# Side-chain preferences of a minibinder against histidinol-phosphatase

The target is a bacterial histidinol-phosphatase.

Target sequence: MGWSSKAEYTKVDYQVHTFLSHDGRATMLEHCARAMALGLDEIGFTEHKDFDPNDPVVEYFDYDLFMDDIAYVRDLFRGRLRIRAGVEIDYQQWFEPDVRVWLSQYPFDYVLGCVHYVDARMIMTEEYVERFPTAREAYTRYYEEVLHSVESGLIDIVGHLEYAKRRGVPRFGAFDPQPYRDLLFTLFDLMVEKGTVLEINTAGLRQDARDFYPCRQTLEWYYERGGRLITFGSDAHHPDELAHYLLDAVRMAWDIGFREVAVFEKRQMSLLPLCKGRK

Starting binder sequence: MPKAEANRVAKQLAKKLAFLMKQRIKAGEELDYSPEEILDMVVGGVDVDGMDLSDDEKDVIKAMNKLYDSLTDDDIKEDFKAIYREVFGLN

The two are predicted to dock like this:
């Protein structure tokens, strides 16, 4: 059955930041009000948590303040909007034991694992790429860290896969996933084995990459390897960005063959139909 | 606005401002305004667009003013100021 503009689709945004992130620009209430106006079924808040002791962001996230806000908006929107308490882990292998300890102390509905740094260097910056003979090796190292995040068993969702192209595209030109196919197949086979969800992230459409994270070709390979577990995220830092390009992402997933969206409660996954039916 | 929600948001905004100011200091910048001067701007509704503040600091100060102006109860307004001062370690 093909995509139809007359059908109603499940609307989930699982990567959202508020003032409880160092770079968020609105309250949780403002995001929830926007979610209601947009007709979202579910919103998940994923404030940044970092573990590098040299990064001042490490101490920014306040779990108690976060969960107090979650409780408030859950009560206010009860029966109208499903609201999840997630977290965006800024994953690096070198502090993985610290991540494990921290997550054992602080419960969430889901853990979104993202790679922004490798060996304390922001991916695809000049400082990062000068360590490698080629752009290909620089991108490969990024994918290896994503693989480490899945191997860890700590994350529920791989966030913005191909995020390296945000800075890589303006530096090296158009991104081509083909050189990384075998590594991606290894990653996807592991994700299928572990039940790890892939986020389809829309932030790249408003960034220099000008594309989804991951791109369509990579998402097709995920599907071909038996990947069926997906969710969606805008990486909104303000309500104006909430659900940005969400239906375009849903359409891409539908056209590839995806029929369900993964949602979480207390680290337990369940599946919702991607299509609710006709309006 | 419920008192508890106003207090949570006040604390969030104050912590964000404190973080932004610390980051500028770590980057070697000199700050033109003290935390008390900024609180006065928030309470007074001062237009910060032309001031020597970062874009992120301006956004937080505007959000603080919007919250403060929405408070109709004097004891909640005093809670706002007390929370701000506590975050910055002021008396």
């Amino acid at each position: 059955m093909g995509w139809s503009s007359k059908a109603e689709y499940t609307k989930v945004d699982y990567q959202v930041h508020t003032f409880l992130s160092h770079d968020g620009r609105a309250t949780m209430l403002e995001h929830c009000a926007r979610a209601m106006a947009l007709g979202l079924d579910e919103i998940g808040f994923t404030e940044h948590k970092d573990f590098d002791p040299n990064d001042p962001v490490v101490e920014y996230f306040d779990y108690d303040l976060f969960m107090d806000d979650i409780a408030y908006v859950r009560d206010l929107f009860r029966g109208r909007l499903r609201i999840r308490a997630g977290v965006e882990i800024d994953y690096q292998q070198w502090f993985e034991p610290d991540v494990r300890v921290w997550l054992s102390q602080y419960p969430f509905d889901y853990v979104l694992g993202c790679v922004h740094y490798v060996d304390a260097r922001m991916i695809m910056t000049e400082e990062y790429v000068e360590r490698f003979p080629t752009a290909r090796e620089a991108y490969t190292r990024y994918y290896e860290e994503v693989l480490h995040s899945v191997e860890s068993g700590l994350i529920d969702i791989v966030g913005h896969l191909e995020y390296a192209k945000r800075r890589g595209v303006p530096r090296f030109g158009a991104f081509d996933p083909q050189p990384y196919r075998d590594l991606l197949f290894t990653l996807f086979d592991l994700m299928v084995e572990k039940g790890t969800v892939l986020e389809i992230n829309t932030a790249g459409l408003r960034q220099d990459a000008r594309d989804f994270y991951p791109c369509r070709q990579t998402l097709e390979w995920y599907y071909e390897r038996g990947g069926r577990l997906i969710t969606f995220g805008s990486d909104a830092h303000h309500p104006d960005e909430l659900a940005h390009y969400l239906l375009d992402a849903v359409r891409m997933a539908w056209d590839i063959g995806f029929r369900e969206v993964a949602v979480f409660e207390k680290r337990q996954m369940s599946l919702l139909p991607l299509c609710k039916g006709r309006k | 606005m419920p008192k508890a929600e106003a207090n949570r948001v006040a604390k969030q905004l104050a912590k964000k401002l404190a973080f932004l100011m610390k980051q500028r200091i770590k980057a070697g910048e000199e700050l033109d305004y003290s935390p008390e001067e900024i609180l006065d701007m928030v309470v007074g509704g001062v237009d910060v667009d032309g001031m020597d503040l970062s874009d992120d600091e301006k956004d937080v100060i505007k959000a603080m003013n919007k919250l403060y102006d929405s408070l109709t109860d004097d004891d909640i307004k005093e809670d706002f100021k007390a929370i701000y001062r506590e975050v910055f370690g002021l008396n």

All structures and binding effects described here are computed predictions, and none has been measured.

## Helix 1 and the target's aspartates

The first round tests K15L, replacing a binder lysine that forms a salt bridge with target Asp62. With this substitution, the complex is predicted to be less stable. Leu15 only grazes target Tyr60 and Leu65, apparently too little to repay the lost charge pair.

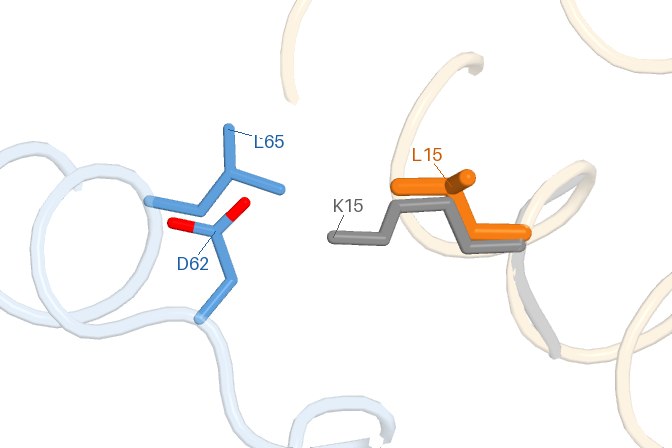
K15L, with the old side chain in gray, the new one in orange, and target Asp62 and Leu65 in blue. Only one of the repeated predictions is pictured each time, with dashes for its possible hydrogen bonds; the text goes by what most predictions agree on, which may be fewer bonds.

R8W replaces binder Arg8, which lies against target Leu65, Asp68 and Tyr72 and pairs with Asp69. Set against the starting design, still the current lead, the variant has inferior computed binding. Tryptophan keeps the packing but loses the salt bridge, suggesting that bulk cannot replace charge here.

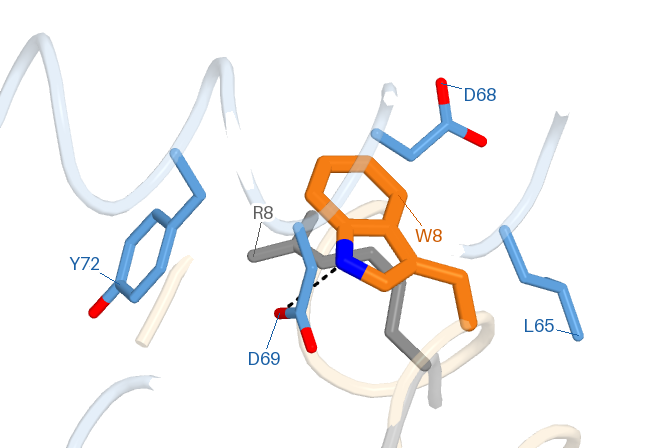
R8W beside target Leu65, Asp68, Asp69 and Tyr72.

K15E reverses the charge of the binder lysine paired with target Asp62. The binder is expected to hold far less tightly. No reliable bound arrangement emerges, so repulsion from Asp62 is only a plausible explanation.

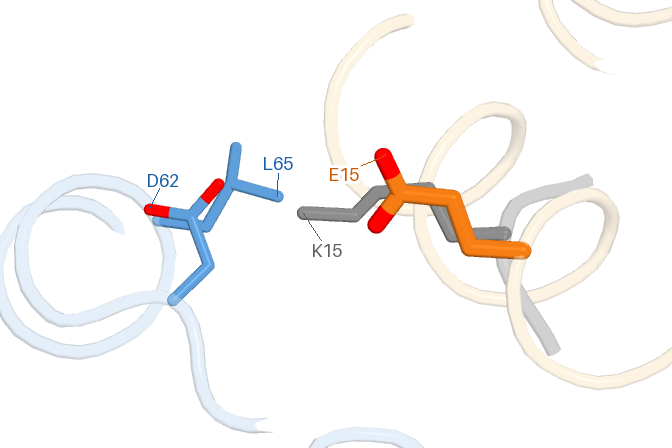
K15E with target Asp62 and Leu65.

## The target loop around His22

K16Q alters binder Lys16, which hydrogen-bonds to the backbone of target His22 and Gly24. The modelled complex becomes more stable, and this variant becomes the current lead. Gln16 keeps those bonds, adds others to target Arg25 and the Ser21 backbone, and touches target Phe19 and Tyr60. Binder Asp56 also gains a salt bridge with Arg25. A neutral amide, both donor and acceptor, probably suits this loop better than a positive charge.

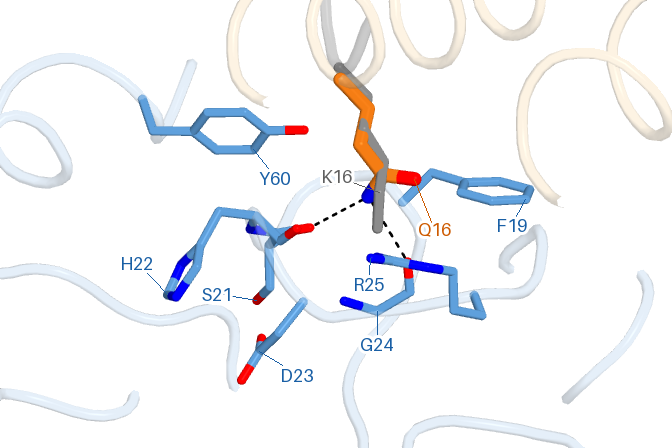
K16Q among target Phe19, Ser21 to Arg25, and Tyr60.

F19Y adds a hydroxyl to the binder's own Phe19, which rests on target His22, Pro56, Val57 and Tyr60. Predicted binding is indistinguishable from that of the current lead, so phenylalanine stays. Tyrosine loses Pro56, while binder Lys26 reaches target Pro56 and the Asn54 backbone, changes that may offset each other.

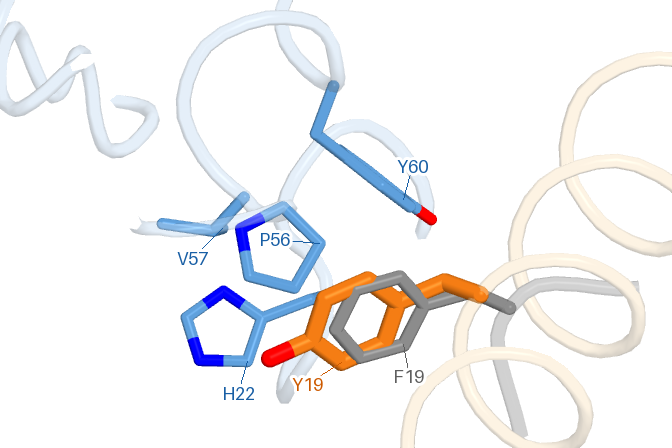
F19Y against target His22, Pro56, Val57 and Tyr60.

## The target helix bearing Asp69 and Tyr72

E5V replaces binder Glu5, which touches target Tyr72 and sits near the like charge of Asp69. Valine is expected to loosen binding. It still meets Tyr72, but binder Gln12 loses contact with target Leu65. Removing the charge seems insufficient, perhaps because valine is short and poorly suited to helices.

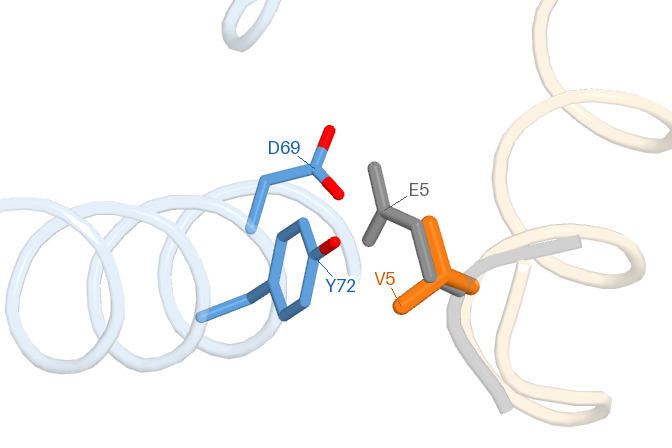
E5V near target Asp69 and Tyr72.

R8H exchanges the binder arginine that contacts target Leu65 and Asp68 and pairs with Asp69. With histidine there, the complex is predicted to be far less stable. The packing survives, but the salt bridge gives way to a hydrogen bond, and binder Lys11 loses target Leu65. As with tryptophan, lost charge is a likely cause, although the contacts do not explain the size of the drop.

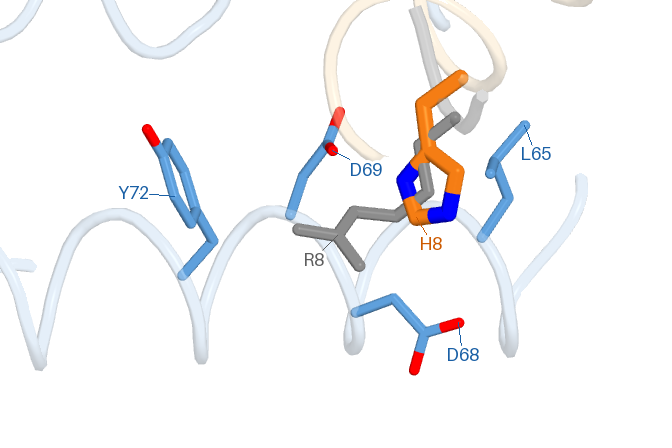
R8H beside target Leu65, Asp68, Asp69 and Tyr72.

## The surfaces around target Phe19 and Tyr72

D59F changes binder Asp59, a helix 3 residue with no lasting target contact. Compared with the current lead, the variant shows superior computed binding, and it is carried forward. Phe59 settles against target Phe19 and Arg25, probably burying surface that aspartate leaves exposed. Binder Lys15 and Gln16 also gain hydrogen bonds with target Tyr60.

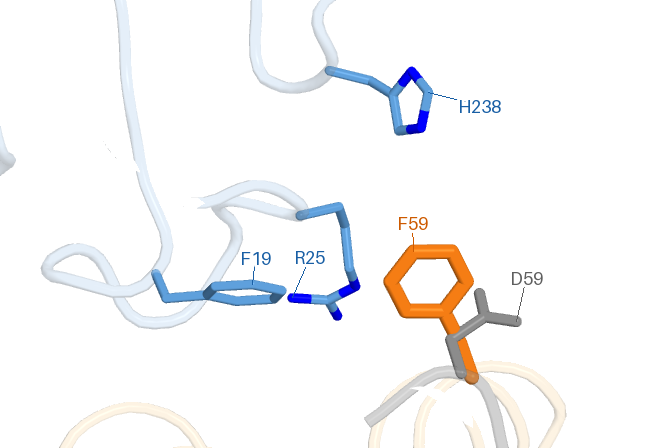
D59F with target Phe19, Arg25 and His238.

E5F replaces binder Glu5, which in the current lead both touches and hydrogen-bonds to target Tyr72. The binder is predicted to hold more tightly, and the substitution joins K16Q and D59F. Phe5 gives up the hydrogen bond but spans target Tyr72 and Leu29. Since valine contacts only Tyr72, reach seems to matter as well as nonpolar character.

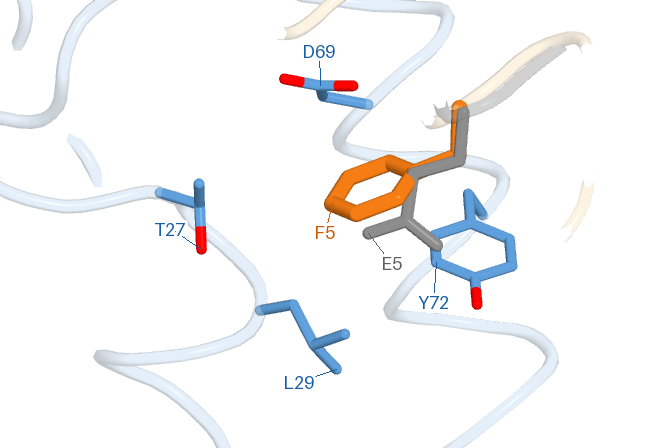
E5F among target Thr27, Leu29, Asp69 and Tyr72.

## Helix 3 opposite target Arg25 and Glu30

F59D restores aspartate where the binder's ring covers target Phe19 and Arg25. With this reversal, the modelled complex is less stable. Asp59 merely brushes Arg25, supporting the inference that this position benefits more from packing than from an opposite charge.

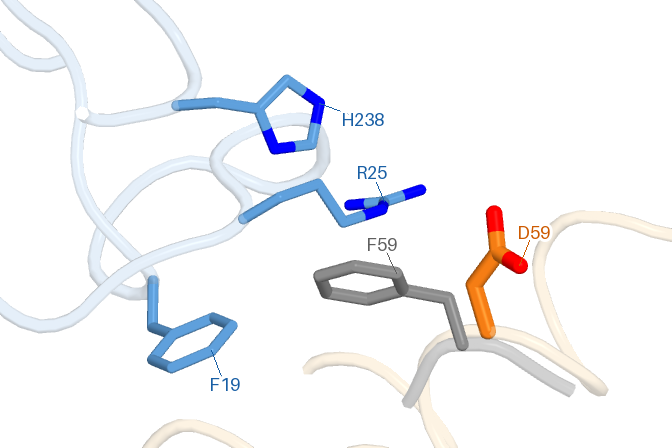
F59D with target Phe19, Arg25 and His238.

D56E lengthens the binder aspartate that forms a salt bridge with target Arg25. Predicted binding is about level with the current lead, which is retained. Glu56 makes only marginal contact with Arg25, and binder Gln16 loses its hydrogen bond to that residue, so neither polar link appears essential.

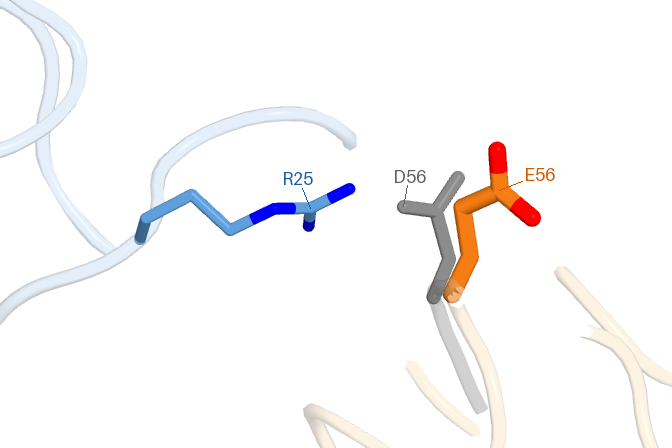
D56E beside target Arg25.

K66P replaces binder Lys66, now only in glancing contact with target Glu30. The substitution is expected to weaken binding. Pro66 has no persistent target contact, and the likely cost is structural, since proline lacks the backbone hydrogen-bond donor that a helix uses.

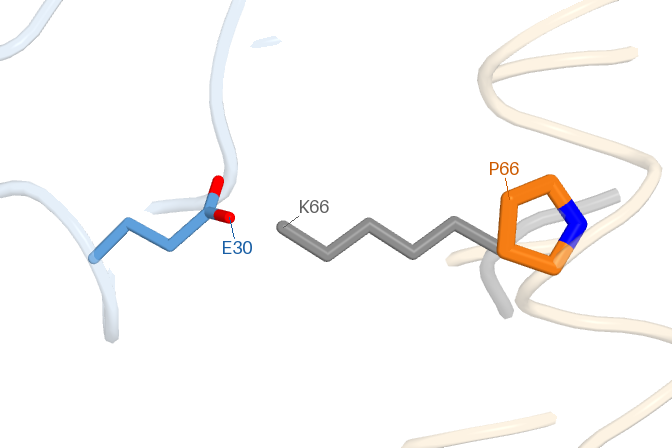
K66P near target Glu30.

## The centre and edges of the interface

L13M alters binder Leu13, which leans on target Phe19 from helix 1. With methionine, the complex is predicted to be about as stable as before, and leucine stays. Met13 keeps the contact, while binder Phe59 shifts from target Phe19 to His238. Either nonpolar side chain seems adequate.

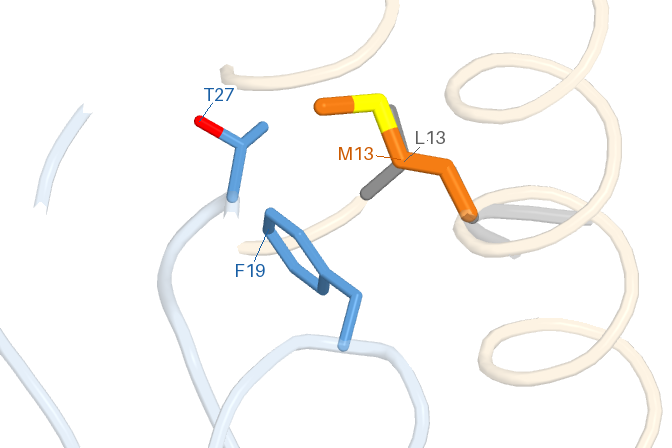
L13M with target Phe19 and Thr27.

P2D changes binder Pro2, a loop residue resting on target Tyr72. Against the current lead, computed binding is essentially unchanged, and the substitution is not kept. Asp2 also touches Tyr72, suggesting that this contact does not require proline.

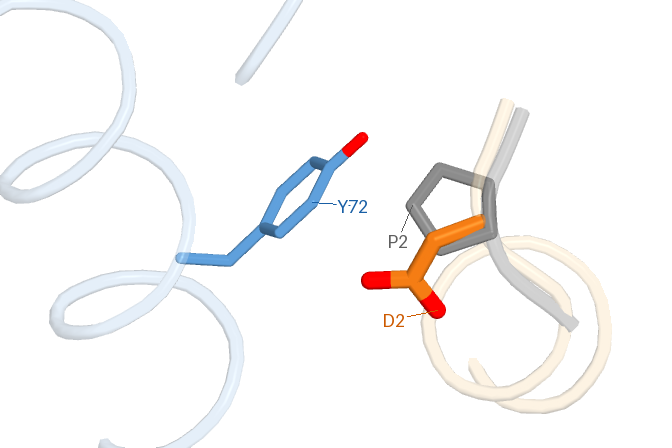
P2D beside target Tyr72.

Q16R replaces the binder glutamine that touches target Phe19 and hydrogen-bonds with Ser21, His22, Gly24, Arg25 and Tyr60. The binder is expected to hold less tightly. Arg16 keeps the backbone bonds to His22 and Gly24 and lies against His22 and Asp23, but loses the other links. Like lysine, it is positive and its side chain cannot accept hydrogen bonds, which probably suits the neighbourhood of Arg25 poorly.

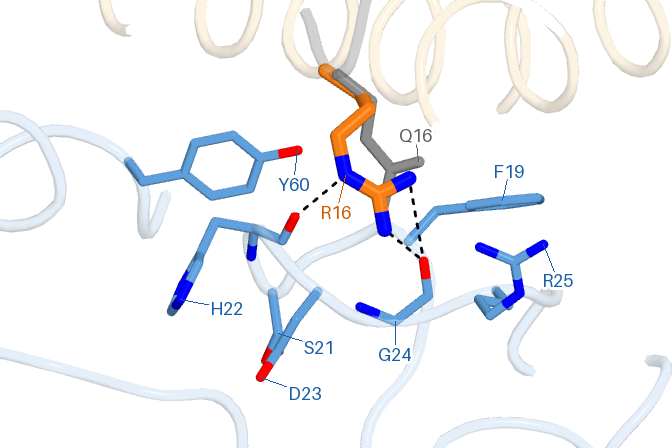
Q16R among target Phe19, Ser21 to Arg25, and Tyr60.

K66D reverses the charge of the binder lysine that skims target Glu30. The modelled complex remains about as stable, and the current lead stands. Asp66 makes no lasting target contact, which suggests that proline's penalty comes from the backbone and not from losing lysine.

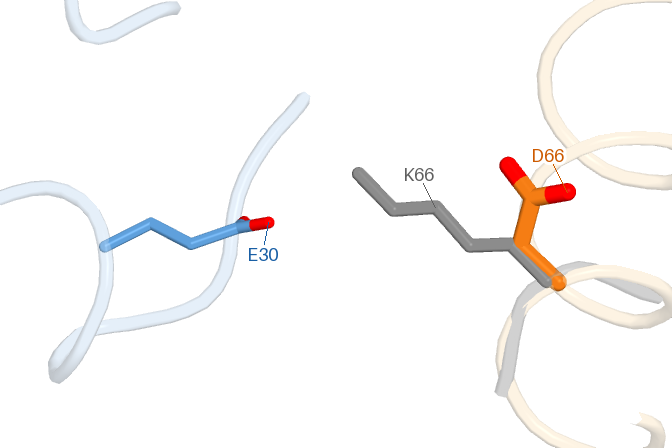
K66D near target Glu30.

## The interface as a whole

The best design carries E5F, K16Q and D59F, and its predicted binding is far better than that of the starting design.

Final binder sequence: MPKAFANRVAKQLAKQLAFLMKQRIKAGEELDYSPEEILDMVVGGVDVDGMDLSDDEKFVIKAMNKLYDSLTDDDIKEDFKAIYREVFGLN

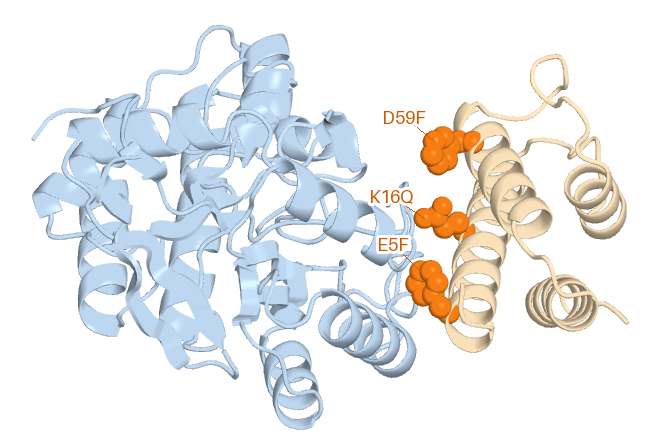
The final complex, with the target in pale blue, the binder in pale orange, and side chains that differ from the start as orange spheres.

The predictions favor a binder whose helix 1 carries most of the interface. They prefer a large nonpolar ring at position 5 against target Leu29 and Tyr72, arginine at 8 for target Asp69, and lysine at 15 near target Tyr60 and Asp62. At 16 they favor glutamine, whose amide engages the target loop from Ser21 to Arg25. Helix 3 contributes phenylalanine at 59, over target Phe19 and Arg25.

Other binder positions allow some choice: leucine or methionine at 13, phenylalanine or tyrosine at 19, either acid at 56, and aspartate in place of Pro2 or Lys66. Binder Val9, Gln12 and Gln23 also contact the target, but their preferences are untested. The predictions disfavor valine at 5, tryptophan or histidine at 8, leucine and especially glutamate at 15, a positive charge at 16, aspartate at 59, and proline at 66.